Biochemist: How does a small protein grip a surface that mixes acidic side chains, an arginine, polar amides and tyrosine rings? Each polar group it covers loses water and needs something in return.

Structural biologist: That is the problem at this site on a bacterial DUF7660 domain-containing protein. Every structure and outcome here is a computed view of the interface, and none is a laboratory measurement.

Biochemist: The target sequence is: MANNMELHELLDRVEDSATFLEFARALEKDKAANSGEWQNTTIEDFLESAISWAQSSDFGLRQGLEPSNPWQQFAVFLYCGKIYE

The starting minibinder is: DEYRREFEERVEEELERYREKIEALGEPGREFVRILRENVDTVAEVAREHRERRGKPPRPYSLPTIILYLLDMFRDDPETRRVLRAAFRAVLR

The two are predicted to dock like this:
């Protein structure tokens, strides 16, 4: 019964293009279902926030992401488009 | 400072919003709350400065964003980072 996995579970699994797209699809569905919980609701704000997180955190490496897993760095980038302020 | 007061108030609102998820973590959840409350003033000021550099007005943050700031602040403390990562996973949705 893993069909209804939470975003954090999918994010933790990201290691290649297939698992990255699985996460990205879940993020798309989350916007459709829970738009009011998103911090950034325009494309411009989404990108600005994701970029700001990446620049200030050394693309997440300062926050514990591994350089051997750039797919997860990209996934967190997208997630920060939702939540980063 | 009204910003600091609003930030502190938002933190308590966010802790209540995620109370069950944080409690489910047990000891790591209790440690997370202690870390957050001990550092709220620092996070608020770091957040204000970061937004100023981006040309944005200051505002209180949601818990996922606050945890990202804490992870950076404690980047040289592996034990604290483990607690913060557990909290971050618990509040992602």
């Amino acid at each position: 019964m893993a069909n209804n996995m939470e975003l954090h579970e999918l994010l933790d699994r990201v290691e290649d293009s297939a698992t990255f797209l699985e996460f990205a699809r879940a993020l798309e569905k989350d916007k459709a279902a829970n738009s009011g919980e998103w911090q950034n609701t325009t494309i411009e704000d989404f990108l600005e926030s994701a970029i700001s997180w990446a620049q200030s955190s050394d693309f997440g490496l300062r926050q514990g992401l591994e350089p051997s897993n750039p797919w997860q760095q990209f996934a967190v980038f997208l997630y920060c488009g939702k939540i980063y302020e | 400072d009204e910003y600091r007061r609003e930030f502190e108030e938002r933190v308590e609102e966010e802790l209540e919003r995620y109370r069950e998820k944080i409690e489910a973590l047990g000891e790591p959840g209790r440690e997370f709350v202690r870390i957050l409350r001990e550092n709220v003033d620092t996070v608020a000021e770091v957040a204000r400065e970061h937004r100023e550099r981006r040309g944005k007005p200051p505002r209180p943050y949601s818990l996922p964003t606050i945890i990202l700031y804490l992870l950076d602040m404690f980047r040289d403390d592996p034990e604290t980072r483990r607690v913060l990562r557990a909290a971050f996973r618990a509040v992602l949705r």

Each variant is built on the best design so far and compared with it. Is the binder improved by K56Y?

Structural biologist: K56, in a binder loop, lies against the target's E48 and forms a salt bridge with it. Predicted binding is far worse with tyrosine, so K56 stays. The variant cannot be placed reliably on the target, plausibly because a neutral ring cannot replace a positive charge beside a carboxylate.

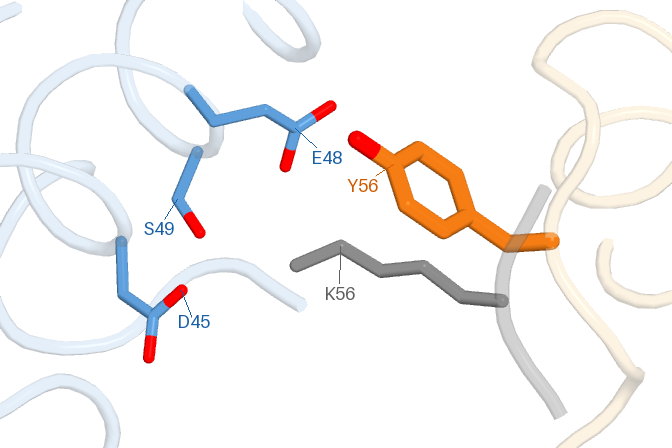
K56Y, with the old side chain in gray, the new one in orange, and target residues D45, E48 and S49 in blue. Here and below, any dashes link polar atoms that lie close in one sampled model; only those that persist from model to model count as bonds in the text.

Biochemist: Assess whether T65M damages binding.

Structural biologist: T65, in binder helix 3, hydrogen bonds to the backbone of the target's I83 and E85 and to the E85 side chain, and rests against Y84 and E85. Predicted binding suffers, and threonine is kept. No dependable bound arrangement emerges. Methionine is longer and has no hydroxyl, so it probably fails on both fit and hydrogen bonding.

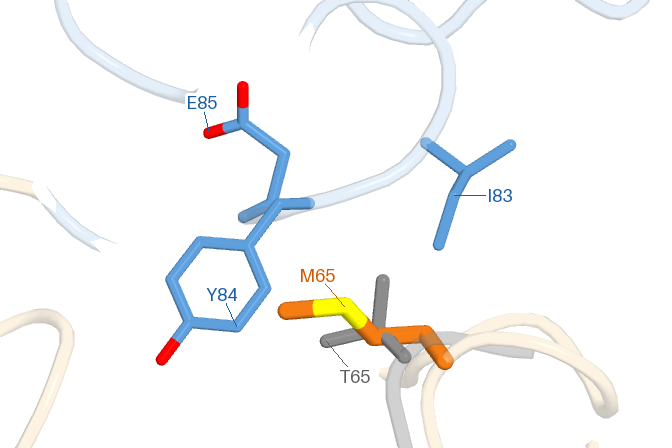
T65M beside target residues I83, Y84 and E85.

Biochemist: Could you say whether R75S is a favourable change?

Structural biologist: R75, in a binder loop, touches the target's R62, putting two positive charges close together. The substitution is predicted to be highly favourable, and it gives the best design so far. Serine still touches R62, while the binder's D72 gains contact with the target's S57 and hydrogen bonds to R62 and Q63. The binder's R81 loses its bond to the Q63 backbone. Removing the repulsion probably lets this region settle against the target.

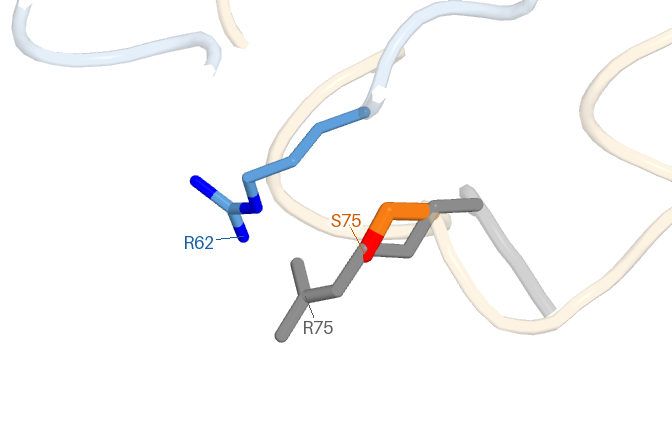
R75S beside the target's R62.

Biochemist: Does F88V make the association less stable?

Structural biologist: F88, in binder helix 4, leans on the target's Y79. Modelled stability is about the same, and F88 is retained. Valine makes no consistent target contact, which suggests that the contact between the rings contributes little.

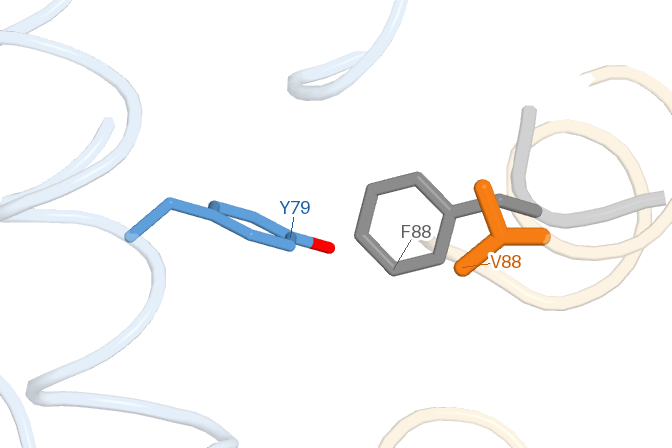
F88V with the target's Y79.

Biochemist: Is the binder improved by S62L?

Structural biologist: S62, in a binder loop, hydrogen bonds to the target's E85 through both backbone and side chain. Predicted binding worsens sharply, so serine stays. Leucine touches the target's Q39 and I83 but makes neither bond. Despite some new contacts elsewhere, the binder's H50, R51 and R54 lose hydrogen bonds to the target's Y84, E85 and S52, respectively. Added nonpolar contact apparently cannot repay a disturbed polar network.

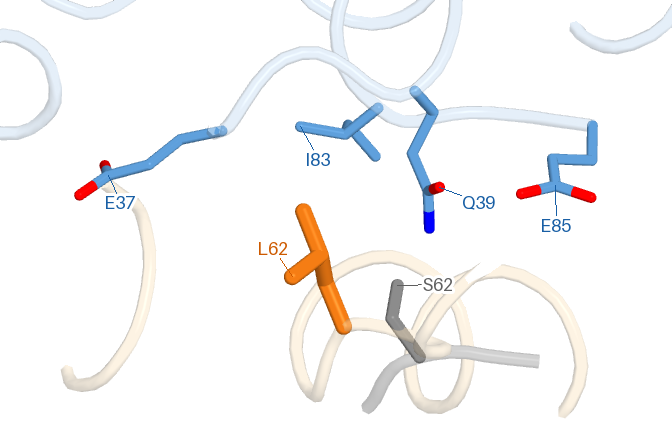
S62L among target residues E37, Q39, I83 and E85.

Biochemist: Assess whether L92Y damages binding.

Structural biologist: L92, in binder helix 4, sits against the target's H8 and Y79. Predicted binding holds steady, and leucine is kept. Tyrosine preserves those contacts and also reaches the target's L11, so there seems to be room for a ring but little reward for it.

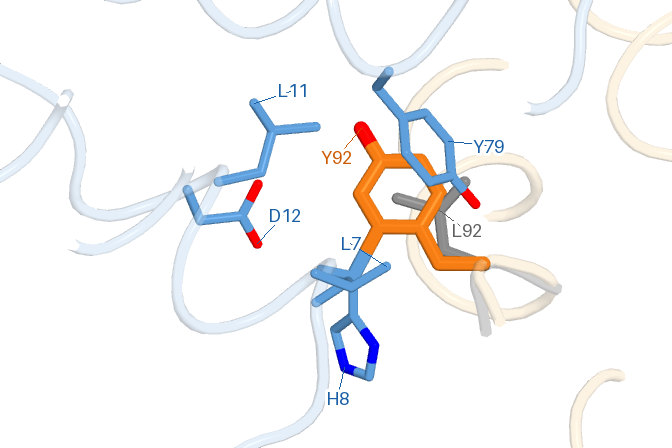
L92Y with target residues H8, L11, D12 and Y79.

Biochemist: Is Y61R+T65M a favourable change?

Structural biologist: The binder's loop residue Y61 touches the target's E85 and hydrogen bonds to its backbone, while T65 holds the target's I83 to E85 stretch. The pair is predicted to be very unfavourable and is dropped. No convincing complex forms in the prediction. T65M is harmful alone in the starting design and probably contributes, but the arginine's share cannot be separated.

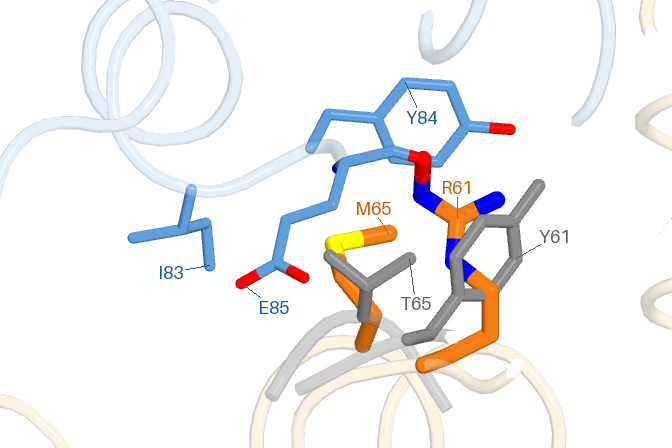
Y61R+T65M beside target residues I83, Y84 and E85.

Biochemist: Does Y61H+S75Q make the association less stable?

Structural biologist: Y61 meets the target's E85, and the binder's S75 touches the target's R62. Computed stability is about the same, and neither substitution is carried forward. Histidine touches and hydrogen bonds to E85, and glutamine maintains the R62 contact, although some contacts elsewhere lapse, including the binder's Y69 against the target's Y84. Each replacement seems able to do roughly its predecessor's job.

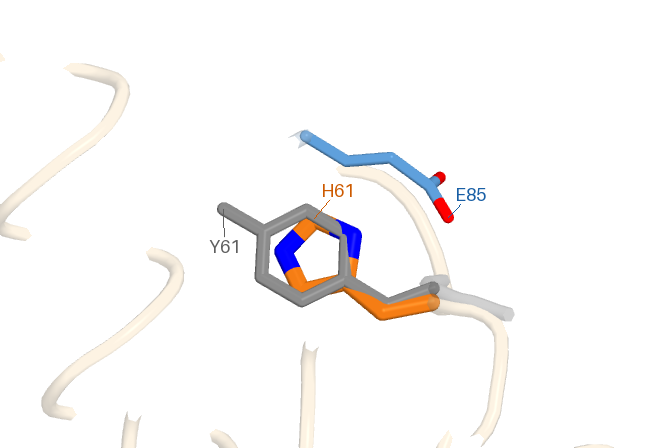
Y61H beside the target's E85.

Biochemist: Is the binder improved by T65G+R81L?

Structural biologist: T65 bonds to the target backbone at I83 and E85, and R81, in binder helix 4, now rests on the target's Q63 and G64. Binding is expected to be much worse, so both are retained. The variant has no trustworthy placement. Glycine removes the hydroxyl and tends to loosen helices, which could explain the loss, although R81L may share the blame.

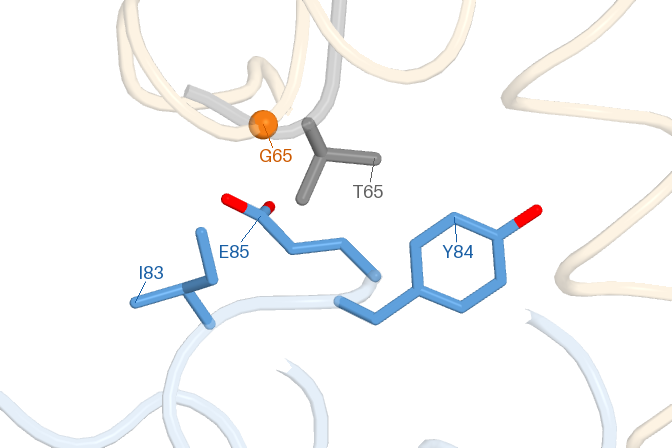
T65G with target residues I83, Y84 and E85.

Biochemist: Assess whether P60Y+T65H damages binding.

Structural biologist: P60, in a binder loop, only grazes the target's E85, whereas T65 is closely engaged with it and its neighbours. Predicted binding suffers badly, and the pair is set aside. The bound geometry is too uncertain to read. Histidine may be too bulky for the threonine's place, and losing proline may alter the loop, but neither effect is isolated.

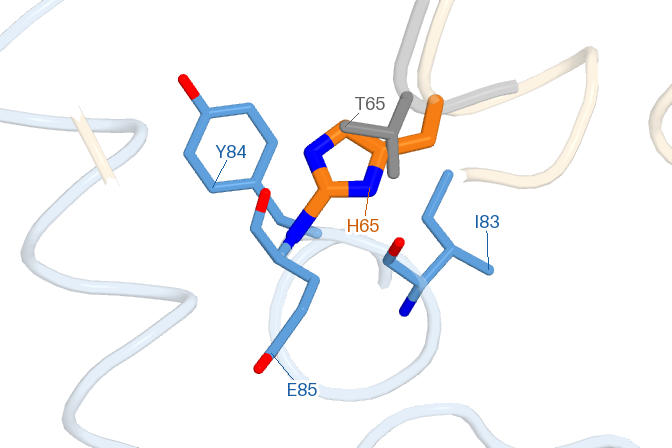
T65H with target residues I83, Y84 and E85.

Biochemist: Could you say whether T65A alone is favourable?

Structural biologist: Threonine again starts with its bonds to the target's I83 and E85 backbone and its contact with Y84 and E85. The prediction is unfavourable, so T65 stays. Alanine keeps only the E85 contact. The binder's R51 also loses its bond to the E85 backbone, though F88 gains contact with the target's I83. Since alanine is small and suits helices, the loss probably reflects missing hydrogen bonds and packing.

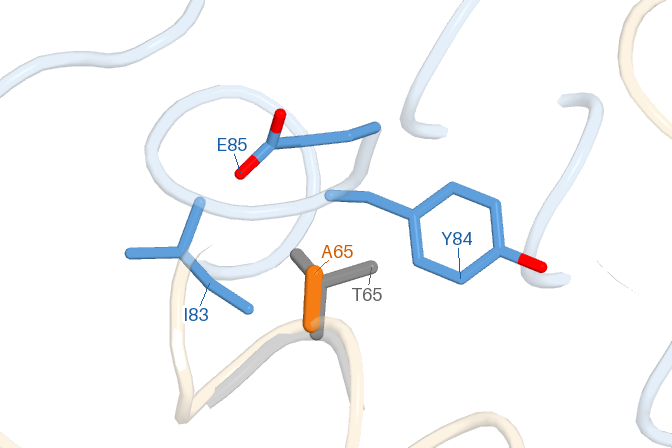
T65A beside target residues I83, Y84 and E85.

Biochemist: Does T65S+S75R make the association less stable?

Structural biologist: T65 spans the target's I83 to E85, and S75 offers the target's R62 an uncharged neighbour. The modelled association becomes far less stable, and the pair is dropped. Serine at 65 keeps the E85 contact and backbone bond but loses I83 and Y84. Arginine brings positive charge back beside R62, and the binder's D72 loses its S57 contact and its hydrogen bond to R62. Reversing R75S could account for much of this, so the cost of T65S is unclear.

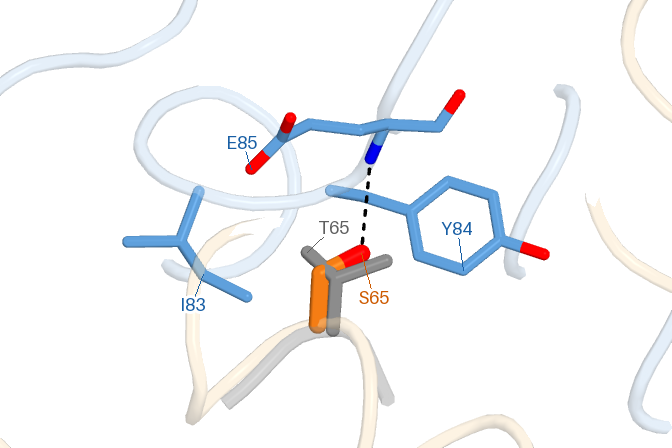
T65S beside target residues I83, Y84 and E85.

Biochemist: Is the binder improved by R54Y?

Structural biologist: R54, in binder helix 2, forms a salt bridge with the target's E48 and hydrogen bonds to S52 and the E85 backbone. Predicted binding falls steeply, so arginine remains. The variant finds no well-defined position on the target. Tyrosine presumably cannot match a charged guanidinium group that serves several partners at once.

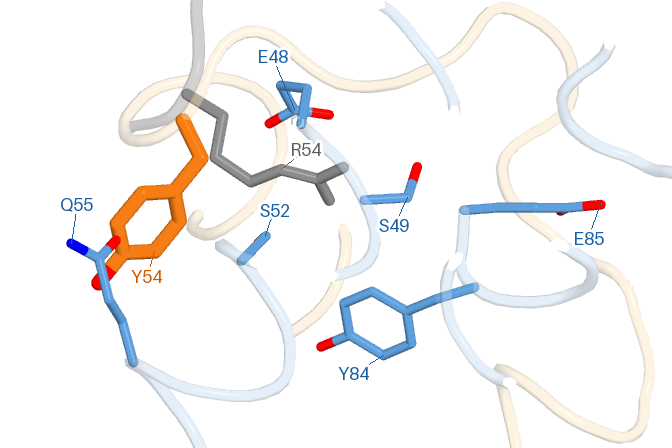
R54Y among target residues E48, S52, Y84 and E85.

Biochemist: Assess whether S75A+R81A damages binding.

Structural biologist: S75 touches the target's R62, and R81 lies against the target's Q63 and G64. Predicted binding improves, making this the best design so far. A75 still touches R62, while A81 has no lasting target contact. The binder's F88 gains contact with the target's I83, although hydrogen bonds from the binder's H50, R85 and R93 disappear. These contacts do not readily explain the gain. Less positive charge near R62 may help, but the credit belongs to the pair.

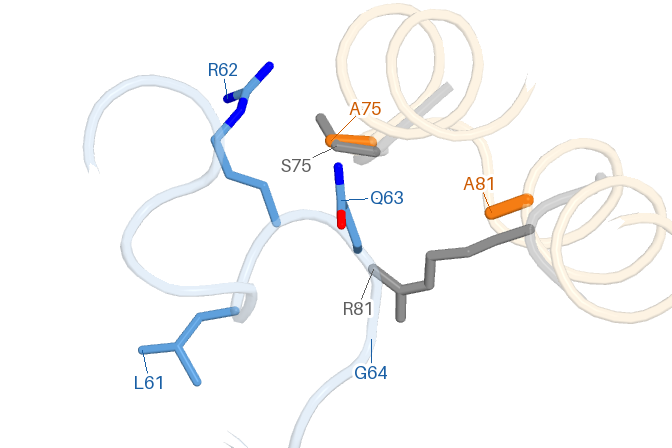
S75A+R81A with target residues R62, Q63 and G64.

Biochemist: Is R51K+L92R a favourable change?

Structural biologist: R51, in binder helix 2, hydrogen bonds to the target's E85 backbone, and L92 touches the target's H8 and Y79. The change is computed to be unfavourable and is not kept. Lysine touches E85 without that bond. R92 preserves the leucine's contacts and adds a salt bridge to the target's D12. Other hydrogen bonds appear, while the binder's H50 and F88 lose contact with the target's S52 and I83, respectively. The losses may outweigh the gains, but neither substitution can be singled out.

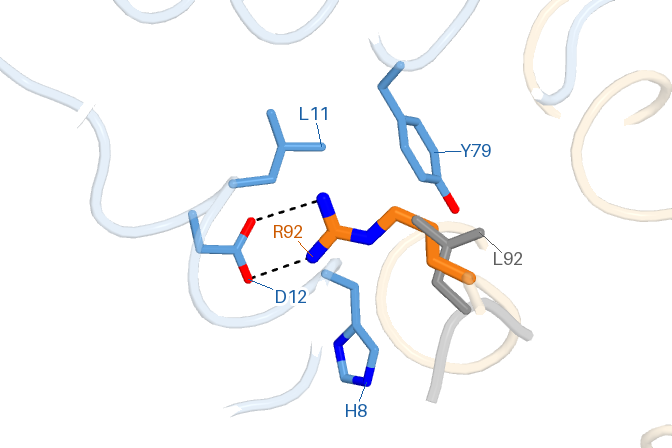
L92R with target residues H8, L11, D12 and Y79.

Biochemist: Does Y61L make the association less stable?

Structural biologist: Y61 rests on the target's E85 and bonds to its backbone. The association is predicted to become more stable, and this is now the best design so far. Leucine keeps the contact without the bond. The binder's Y69 now bonds to the E85 backbone, H50 regains its bond to the target's Y84 while leaving S52, and R54 settles against the target's E48. A smaller side chain may let these neighbours fit better.

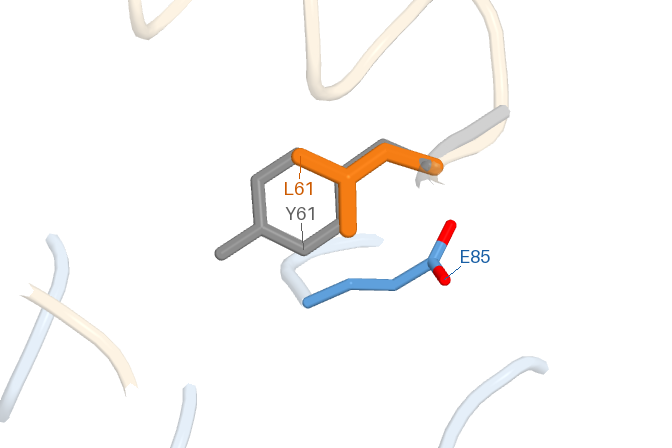
Y61L beside the target's E85.

Biochemist: Is the binder improved by L68P?

Structural biologist: L68, in binder helix 3, lies against the target's Y84, and its backbone hydrogen bonds to the target's Q63. Predicted binding is far worse, so leucine stays. No reliable complex emerges. Proline lacks an amide hydrogen and probably distorts the helix that also carries T65, Y69 and D72.

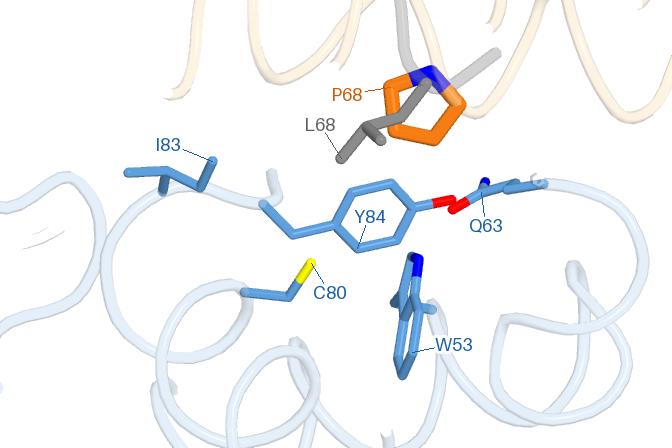
L68P among target residues W53, Q63, C80, I83 and Y84.

Biochemist: Which design ranks best overall?

Structural biologist: The one carrying Y61L+R75A+R81A relative to the start. It is predicted to bind far better than the starting design, and its interface is modelled with confidence.

Its sequence is: DEYRREFEERVEEELERYREKIEALGEPGREFVRILRENVDTVAEVAREHRERRGKPPRPLSLPTIILYLLDMFADDPETARVLRAAFRAVLR

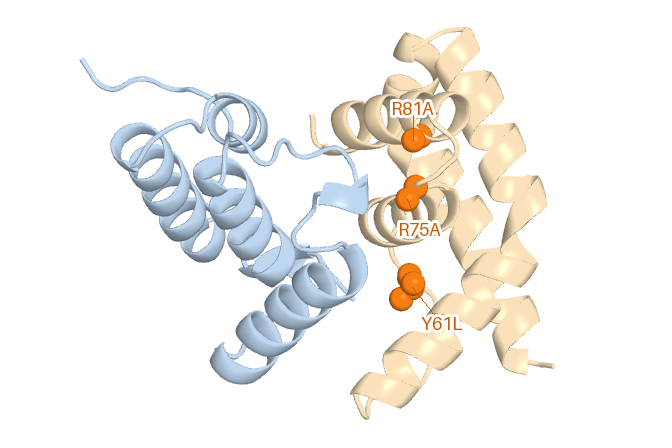
The final complex, with the target in pale blue, the binder in pale orange, and side chains that differ from the start as orange spheres.

Biochemist: What does this target want from a binder?

Structural biologist: The predictions favour a close polar fit around the target's I83, Y84 and E85. Binder S62 and T65 supply small hydroxyl side chains there, and every variant that replaces either fares worse. Binder H50, R59, L68 and Y69 surround the same stretch, and leucine serves better than tyrosine at position 61. Toward the target's D45 and E48, the predictions favour the positive charges of binder R54 and K56. Near the target's R62 they favour a neutral residue at binder position 75, with alanine at both 75 and 81 in the best design and D72 bonding to the target's R62 and Q63. Binder positions 88 and 92 look more tolerant, accepting valine and tyrosine respectively.

The predictions argue against arginine facing the target's R62, tyrosine in place of the binder's salt bridges to E48, proline within helix 3, and giving up the hydroxyls at 62 or 65 for nonpolar bulk.